Student: The target is hydrogen peroxide-dependent heme synthase, or possibly one domain of it: MDKLSEVITNSSLTTFGGGQSGTWKVISIITIVGQPLELVQRIEIIKTKYLLDKTNYKWFLRGVTSNLRYTTKEENATLDKTPSVLDRPDYKYAALIPIKKSEEWWLLTQDERRKIFEDTSRHISYSSKFLSTIARKLYHSKDIGENFDFLTWFEFAPEHSHQFDELVNYLRNTEEWKYVTREIDIRLVRDDKDK

The starting design is an 81-residue minibinder: SRSALAGLSEEDLQWLVSILDNHPASRPLFWEIAEAFGELDRAGREEGIRFFEELLRRVDPDSPDARRELRRMIRYLRERL

Modelled complex:
């Protein structure tokens, strides 16, 4: 079944496994708001054929990198202004930030969400100044039955940790973040001891 | 638990079936997968047919929309054999 594994690996689907295995060692898992996530020692980004070994994981978070709805794609196109450059050797730190937004948020019209997201909160405008030093990838989880709506993955050099903290602190104090009902802040360091 | 398709656990298959049955907005992901199989050689396309046939066997029989889309994906791959 190497073909199925190859197809899955090259698809937009990504799985983050939290447990005892993975190249990313957990520095911290902090609940910003809402229900906690079980503490784990490592996270694996699972896109390979070894999906059979589930005993090393306490939880999975899944998301897709492409917009699965045309309307949602238009909204997310305003989120992804700059190409993401991941897997740089000097970017030894990472963050995984799962977010759920309230039912009230999803009952808004697209125009209302856009006004809150950018006109009031300046999410894109503020974040754009960090994209040269912080690599970012957005995953959508809502339309595949997951408990979070978004997973955002960040990689950066250790000397840029302050810039990452500045980014997330700003976002957490925006009007948009009043609609966030669950957020977990997971900090990671690359530790390739399986290699 | 072994699946009929080596490389996927029973839990993975149940998850894929659940999103097909309950989240119609997920269908573009499955078409992405079908098209990726379509770009492979004949053995790969045959494996894709088996994958979608396994999903079809498992989805809710009272879910005609999901079943119809799966049959379209299987036909897509068969036409490319």
């Amino acid at each position: 079944m190497d073909k199925l594994s190859e197809v899955i690996t090259n698809s937009s689907l990504t799985t983050f496994g939290g447990g005892q295995s993975g190249t990313w060692k957990v520095i911290s898992i902090i609940t910003i708001v809402g229900q906690p996530l079980e503490l784990v020692q490592r996270i694996e980004i699972i896109k390979t054929k070894y999906l059979l070994d589930k005993t090393n994981y306490k939880w999975f978070l899944r998301g897709v990198t492409s917009n699965l709805r045309y309307t949602t794609k238009e909204e997310n196109a305003t989120l992804d202004k700059t190409p993401s450059v991941l897997d740089r050797p000097d970017y030894k730190y990472a963050a995984l930030i799962p977010i759920k937004k309230s039912e009230e948020w999803w009952l808004l019209t697209q125009d209302e969400r856009r006004k809150i997201f950018e006109d009031t909160s300046r999410h894109i405008s503020y974040s754009s100044k960090f994209l040269s030093t912080i690599a970012r990838k957005l995953y959508h989880s809502k339309d595949i039955g997951e408990n979070f709506d978004f997973l955002t993955w960040f990689e950066f050099a250790p000397e840029h940790s302050h810039q990452f903290d500045e980014l997330v602190n700003y976002l957490r104090n925006t009007e948009e973040w009043k609609y966030v009902t669950r957020e977990i802040d997971i900090r990671l360091v690359r530790d390739d001891k399986d290699k | 638990s072994r699946s009929a398709l080596a490389g996927l656990s029973e839990e993975d298959l149940q998850w894929l079936v659940s999103i097909l049955d309950n989240h119609p907005a997920s269908r573009p992901l499955f078409w992405e997968i079908a098209e990726a199989f379509g770009e492979l050689d004949r053995a790969g396309r045959e494996e894709g047919i088996r994958f979608f046939e396994e999903l079809l066997r498992r989805v809710d029989p009272d879910s005609p929309d999901a079943r119809r889309e799966l049959r379209r994906m299987i036909r897509y791959l068969r036409e490319r054999l």

Where do they meet?

Tutor: The structures and binding effects here all come from computation, with nothing measured. The site includes a target helix bearing K3, L4 and V7, the adjoining loop at S11 and S12, strand residues L13, R62 and V64, and a loop around I144. The binder covers it mainly with its first two helices, helped by the third and nearby loops.

Student: What does L16→F do, in the binder's first helix?

Tutor: The design is more likely to bind, by the model. L16 has no lasting contact with the target, whereas phenylalanine reaches the target's I8, and binder E47 gains a hydrogen bond to the backbone of target K3. The larger ring probably fills spare hydrophobic space. This becomes the current lead.

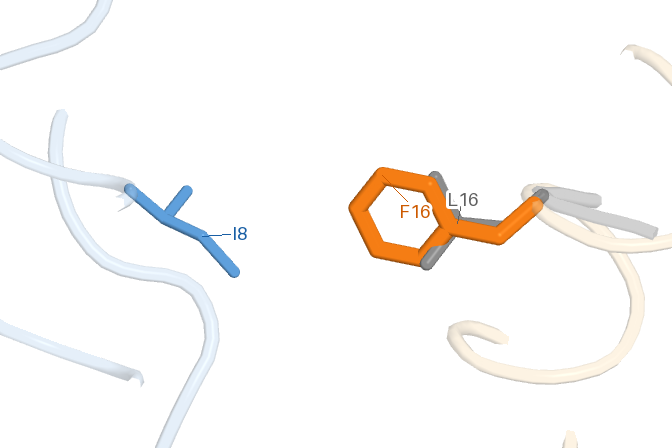
L16→F beside target I8, with the old side chain in gray, the new one in orange and target residues in blue. Throughout, dashed lines are the polar contacts of just the one model drawn; the text follows the consensus of the predictions, so the two can differ.

Student: What about A36→R, in the second helix?

Tutor: It is predicted to be neutral, so the lead keeps alanine. A36 touches only target V7, while arginine also lies along N10 and S11 and hydrogen-bonds to the N10 backbone. The cost of confining a flexible, charged side chain may cancel those gains.

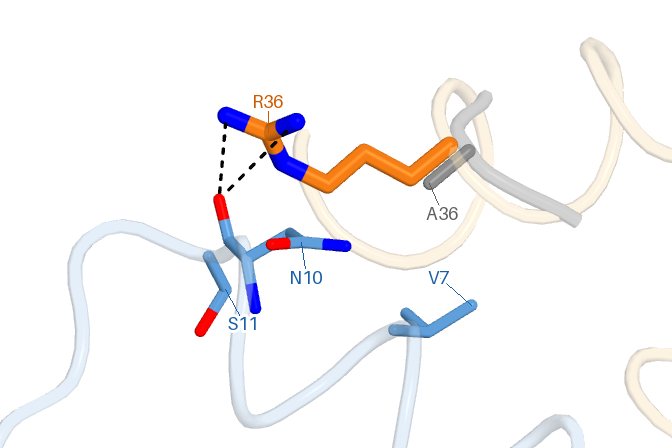
A36→R with target V7, N10 and S11.

Student: And E32→D, in the same helix?

Tutor: That is expected to hurt, and it is dropped. E32 rests against target S11 and S12, hydrogen-bonding to both the side chain and backbone of S12. Aspartate keeps only the side-chain bond, and binder F16 loses target I8. The charge is unchanged, which suggests that glutamate's extra reach matters.

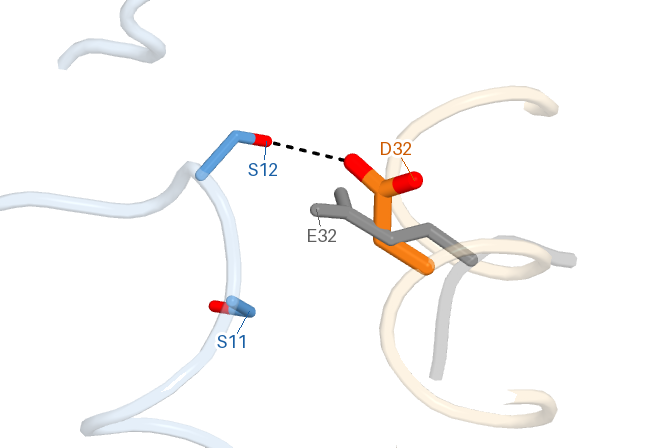
E32→D with target S11 and S12.

Student: How does A36→L fare?

Tutor: The calculation favors it, and it joins F16 in the current lead. Leucine extends alanine's contact with target V7 to N10 and S11. Arginine covers the same residues, so the difference may be that leucine is compact and uncharged beside the hydrophobic V7. Elsewhere, binder D41 gains a salt bridge with target K3, while F16 slips off target I8.

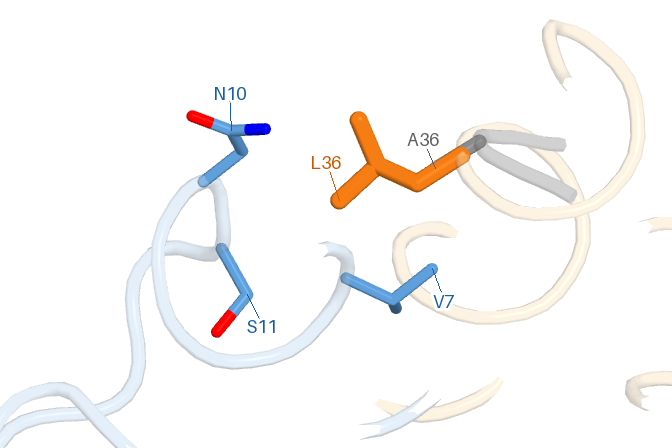
A36→L with target V7, N10 and S11.

Student: What happens next door with F37→E?

Tutor: The design is far less likely to bind, by the model, and F37 stays. Its ring lies across target L4, V7 and K3. With glutamate, the model cannot place the binder reliably, so there are no new contacts to interpret. Presumably a carboxylate is a poor cover for this largely nonpolar patch, even with a lysine nearby.

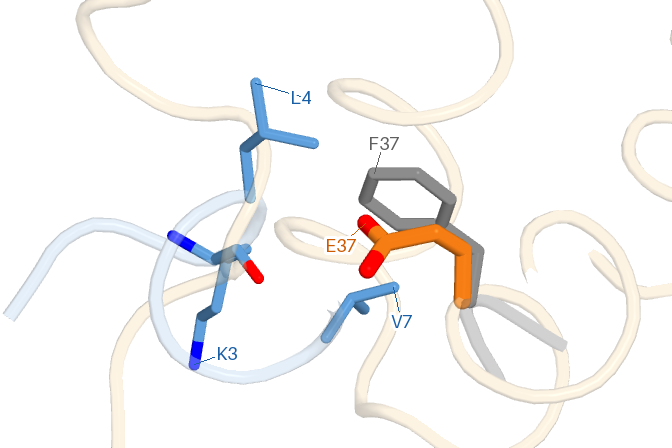
F37→E, laid onto the earlier design's pose, with target K3, L4 and V7.

Student: What about reversing a charge with E32→K?

Tutor: This is predicted to be strongly deleterious and is discarded. Lysine only grazes target N10 and S11, and glutamate's hydrogen bonds to S12 disappear. A carboxylate can accept bonds from the serine's hydroxyl and backbone amide, which lysine's charged amine cannot do. Length alone seems insufficient here.

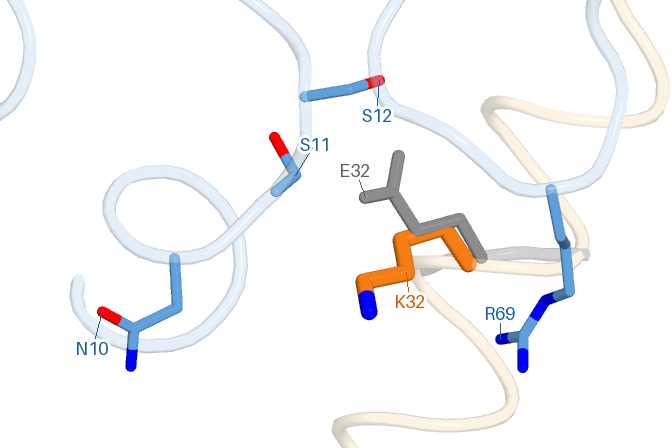
E32→K with target N10, S11, S12 and R69.

Student: And D41→E, in the loop after the second helix?

Tutor: The calculation sees little difference, so D41 remains. Aspartate forms a salt bridge with target K3, while the longer glutamate hardly meets it. That suggests the bridge contributes little, as is common for charge pairs exposed to water.

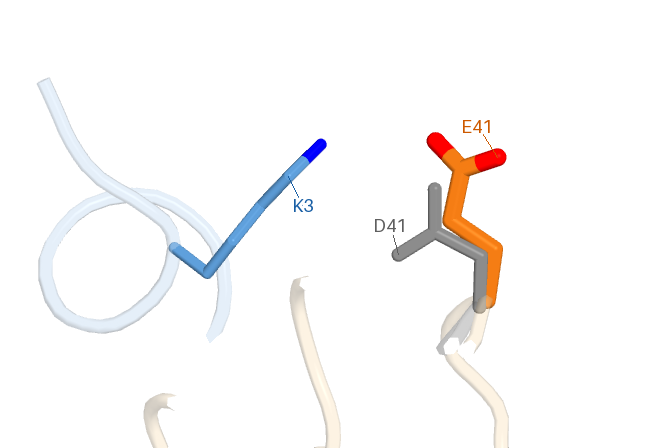
D41→E with target K3.

Student: What does E47→P do in the third helix?

Tutor: It is predicted to be neutral and is not carried forward. E47 touches target K3 and hydrogen-bonds to the L4 backbone, but also sits near the negative D2. Proline keeps the K3 contact, giving up the bond and the like-charge pairing together, so the two may offset each other. Other contacts shift both ways: binder F16 regains target I8, for example, while I33 loses target V7.

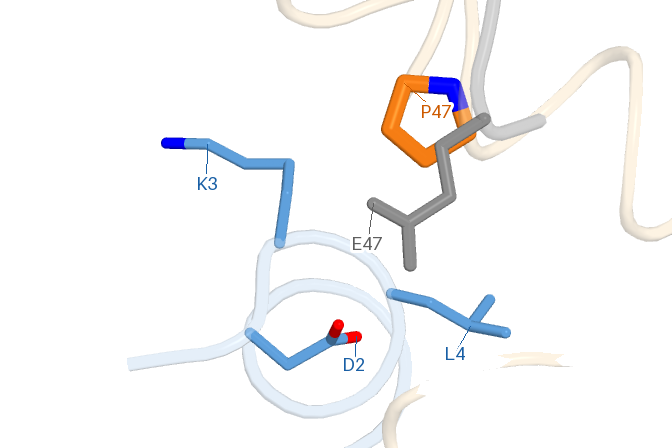
E47→P with target D2, K3 and L4.

Student: How about S26→Y, early in the second helix?

Tutor: The calculation strongly disfavors it, and the lead keeps serine. S26 sits against target I144, close enough for its backbone to hydrogen-bond with the backbone of D143. Tyrosine touches I144, V64 and L68, but that bond is gone. Its bulk probably prevents the close approach a small residue allows.

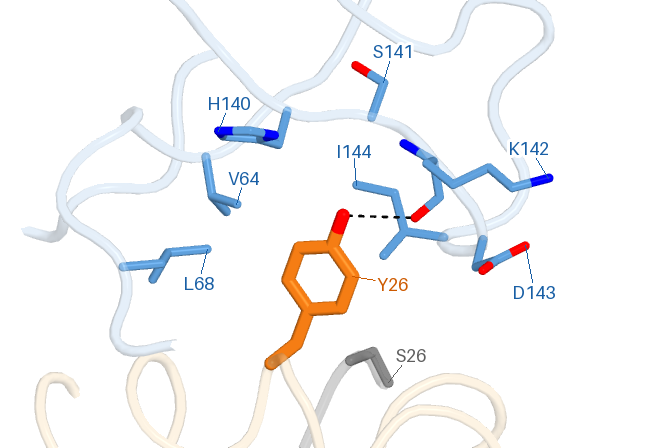
S26→Y with target V64, L68 and the stretch from H140 to I144.

Student: What if L36→F and E47→D come together?

Tutor: The pair is expected to hurt badly, and neither is kept. Phenylalanine meets target V7, N10 and S11, just as leucine does. Aspartate merely brushes target M1 and K3 and loses the bond to the L4 backbone. Proline also gives up that bond without a clear penalty, so its loss is an incomplete explanation. The ring may fit poorly, but this step cannot separate the substitutions.

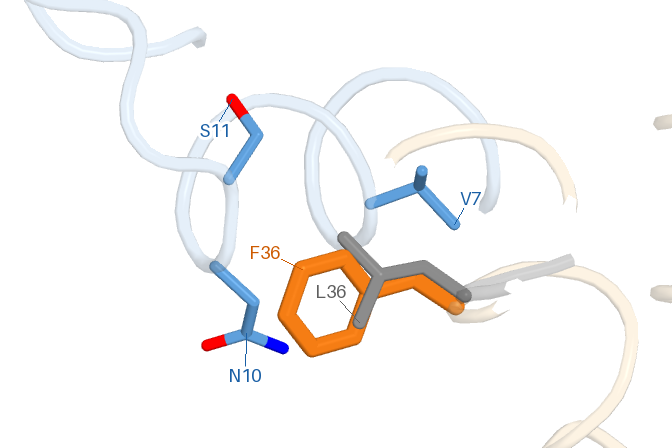
L36→F, from the step that includes E47→D, with target V7, N10 and S11.

Student: What is the effect of F16→K?

Tutor: Binding becomes much less likely, by the model, so F16 is retained. In the current lead its ring touches target Y50, while the lysine variant yields no trustworthy arrangement of the complex. Since leucine is workable here and phenylalanine is favored, the position seems to need a hydrophobic side chain, perhaps also to support the binder's own fold.

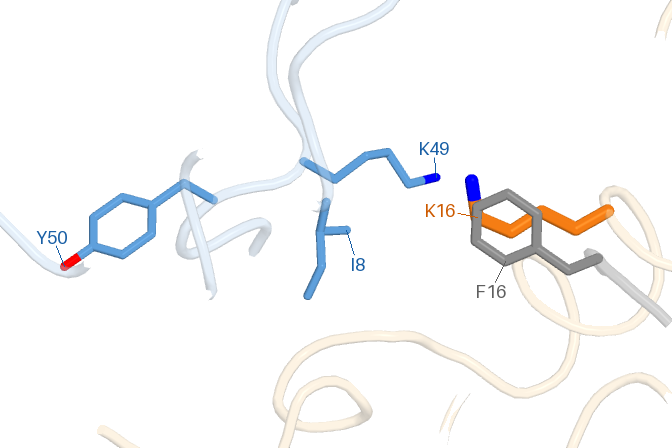
F16→K with target I8, K49 and Y50.

Student: What about L8→I with I19→V?

Tutor: Together they are predicted to be beneficial, and both enter the current lead. In the loop before the first helix, binder I8 keeps leucine's contacts with target L4 and L51. Within that helix, V19 still meets target I144. The gains lie between them: binder D12 forms a salt bridge with target R62, and binder W15 regains contact with I144 and hydrogen-bonds to target E146. The beta-branched side chains may let the helix settle differently, though neither can be credited alone.

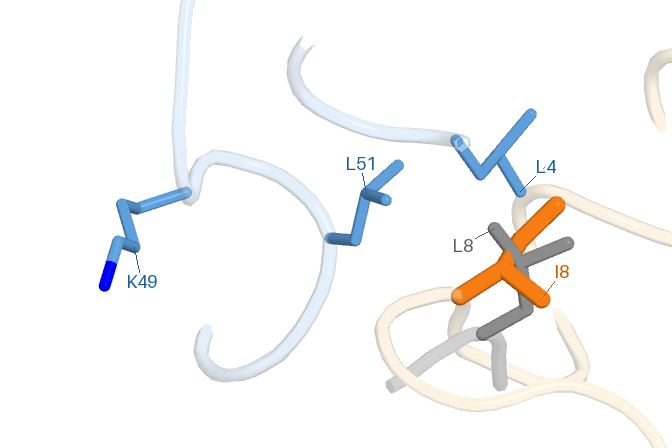
L8→I, from the step that includes I19→V, with target L4, K49 and L51.

Student: And F37→V combined with G44→W?

Tutor: That combination is heavily disfavored by the calculation and is set aside. Valine keeps target V7 but loses the ring's contacts with K3 and L4. In the third helix, G44 scarcely reaches K3, whereas tryptophan spreads over target M1 through L4. Binder D12 also loses its bridge to target R62. The smaller residue may leave a gap, or the larger may displace the binder, and either could contribute.

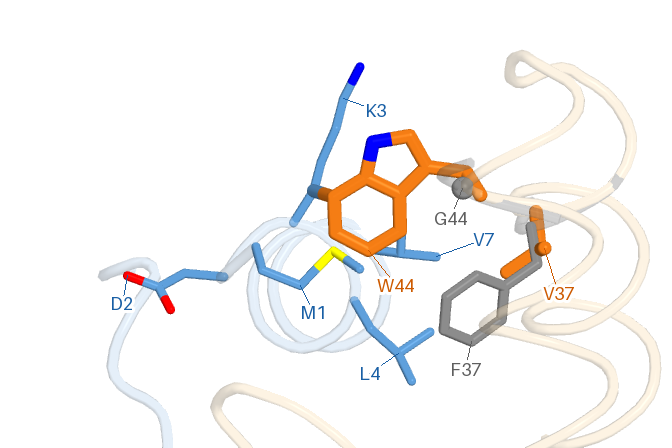
F37→V and G44→W with target M1, D2, K3, L4 and V7.

Student: How do L29→P and E32→D fare as a pair?

Tutor: They are expected to hurt greatly, so the lead is unchanged. L29 touches target L13 and V64, and proline keeps only V64. Aspartate holds both hydrogen bonds to target S12 this time, but loses glutamate's snug fit against S11 and S12. E32→D is already disfavored alone in an earlier lead, and proline may add to the damage by distorting the second helix.

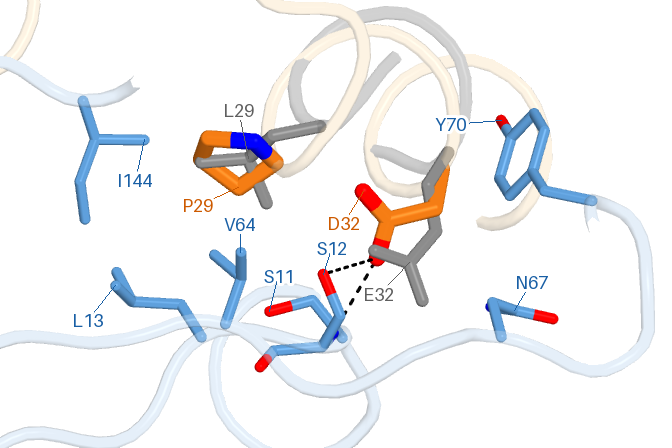
L29→P and E32→D with target S11, S12, L13, V64, N67, Y70 and I144.

Student: What about S9→A, just before the first helix?

Tutor: The model finds it about as likely to bind, and serine stays. S9 hydrogen-bonds to the backbone of target L51, while alanine has no hydroxyl and only skims L51 and K54. The bond appears dispensable, perhaps because water can replace it.

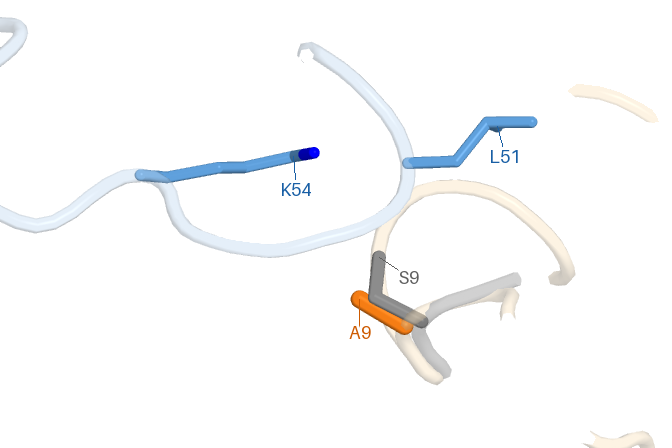
S9→A with target L51 and K54.

Student: And Y76→F, in the fourth helix?

Tutor: A neutral effect is predicted, and Y76 is kept. Neither ring makes a persistent contact with the target, which is consistent with the hydroxyl mattering little to the interface.

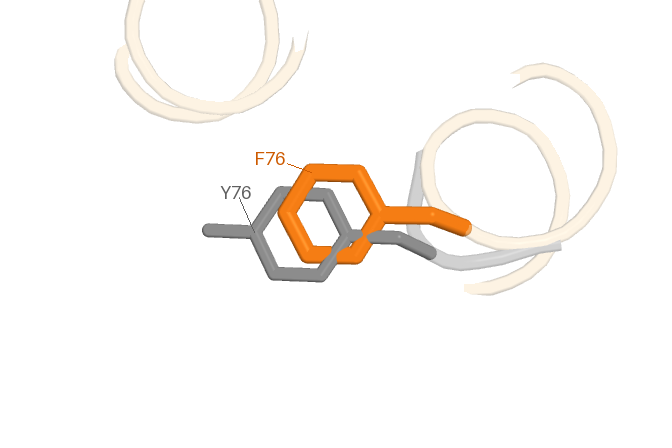
Y76→F, with no target residue near enough to be drawn.

Student: Which design comes out best overall?

Tutor: It is the one carrying L8→I, L16→F, I19→V and A36→L. The model considers it far more likely to bind than the starting design and is confident in its interface. Its sequence is: SRSALAGISEEDLQWFVSVLDNHPASRPLFWEIAELFGELDRAGREEGIRFFEELLRRVDPDSPDARRELRRMIRYLRERL

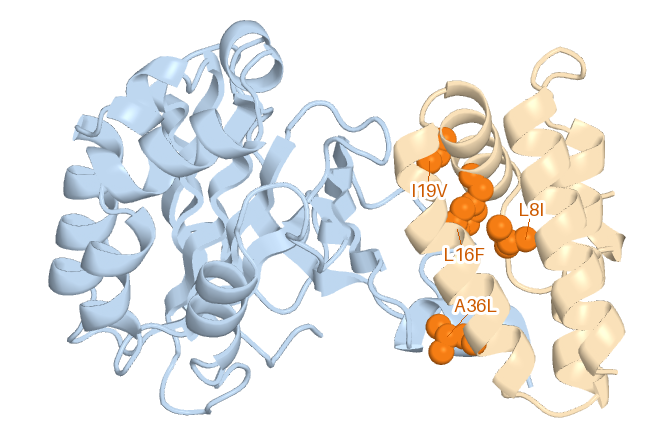
The whole final complex, with the target in pale blue, the binder in pale orange and side chains that differ from the start as orange spheres.

Student: So what does this target want from a binder?

Tutor: The predictions favor well-fitted hydrophobic side chains over the target's first helix and neighboring strands. That means binder F37 across target K3, L4 and V7, a leucine at binder position 36 beside V7, and an aromatic at position 16, which ends up against target L13. Binder I8 and V19 are favored as a pair. W15, L29, I33 and F51 add hydrophobic contact, though none is tested alone.

Among the binder's polar residues, the predictions favor glutamate at 32 to reach target S12, and a small side chain at 26 beside the D143 backbone. Positions 9, 41, 47 and 76 tolerate the single substitutions tried. The calculation advises against lysine at 16 or 32, aspartate at 32, glutamate at 37 and tyrosine at 26. Proline at 29 and large rings at 36 or 44 deserve caution, although they appear only in disfavored pairs.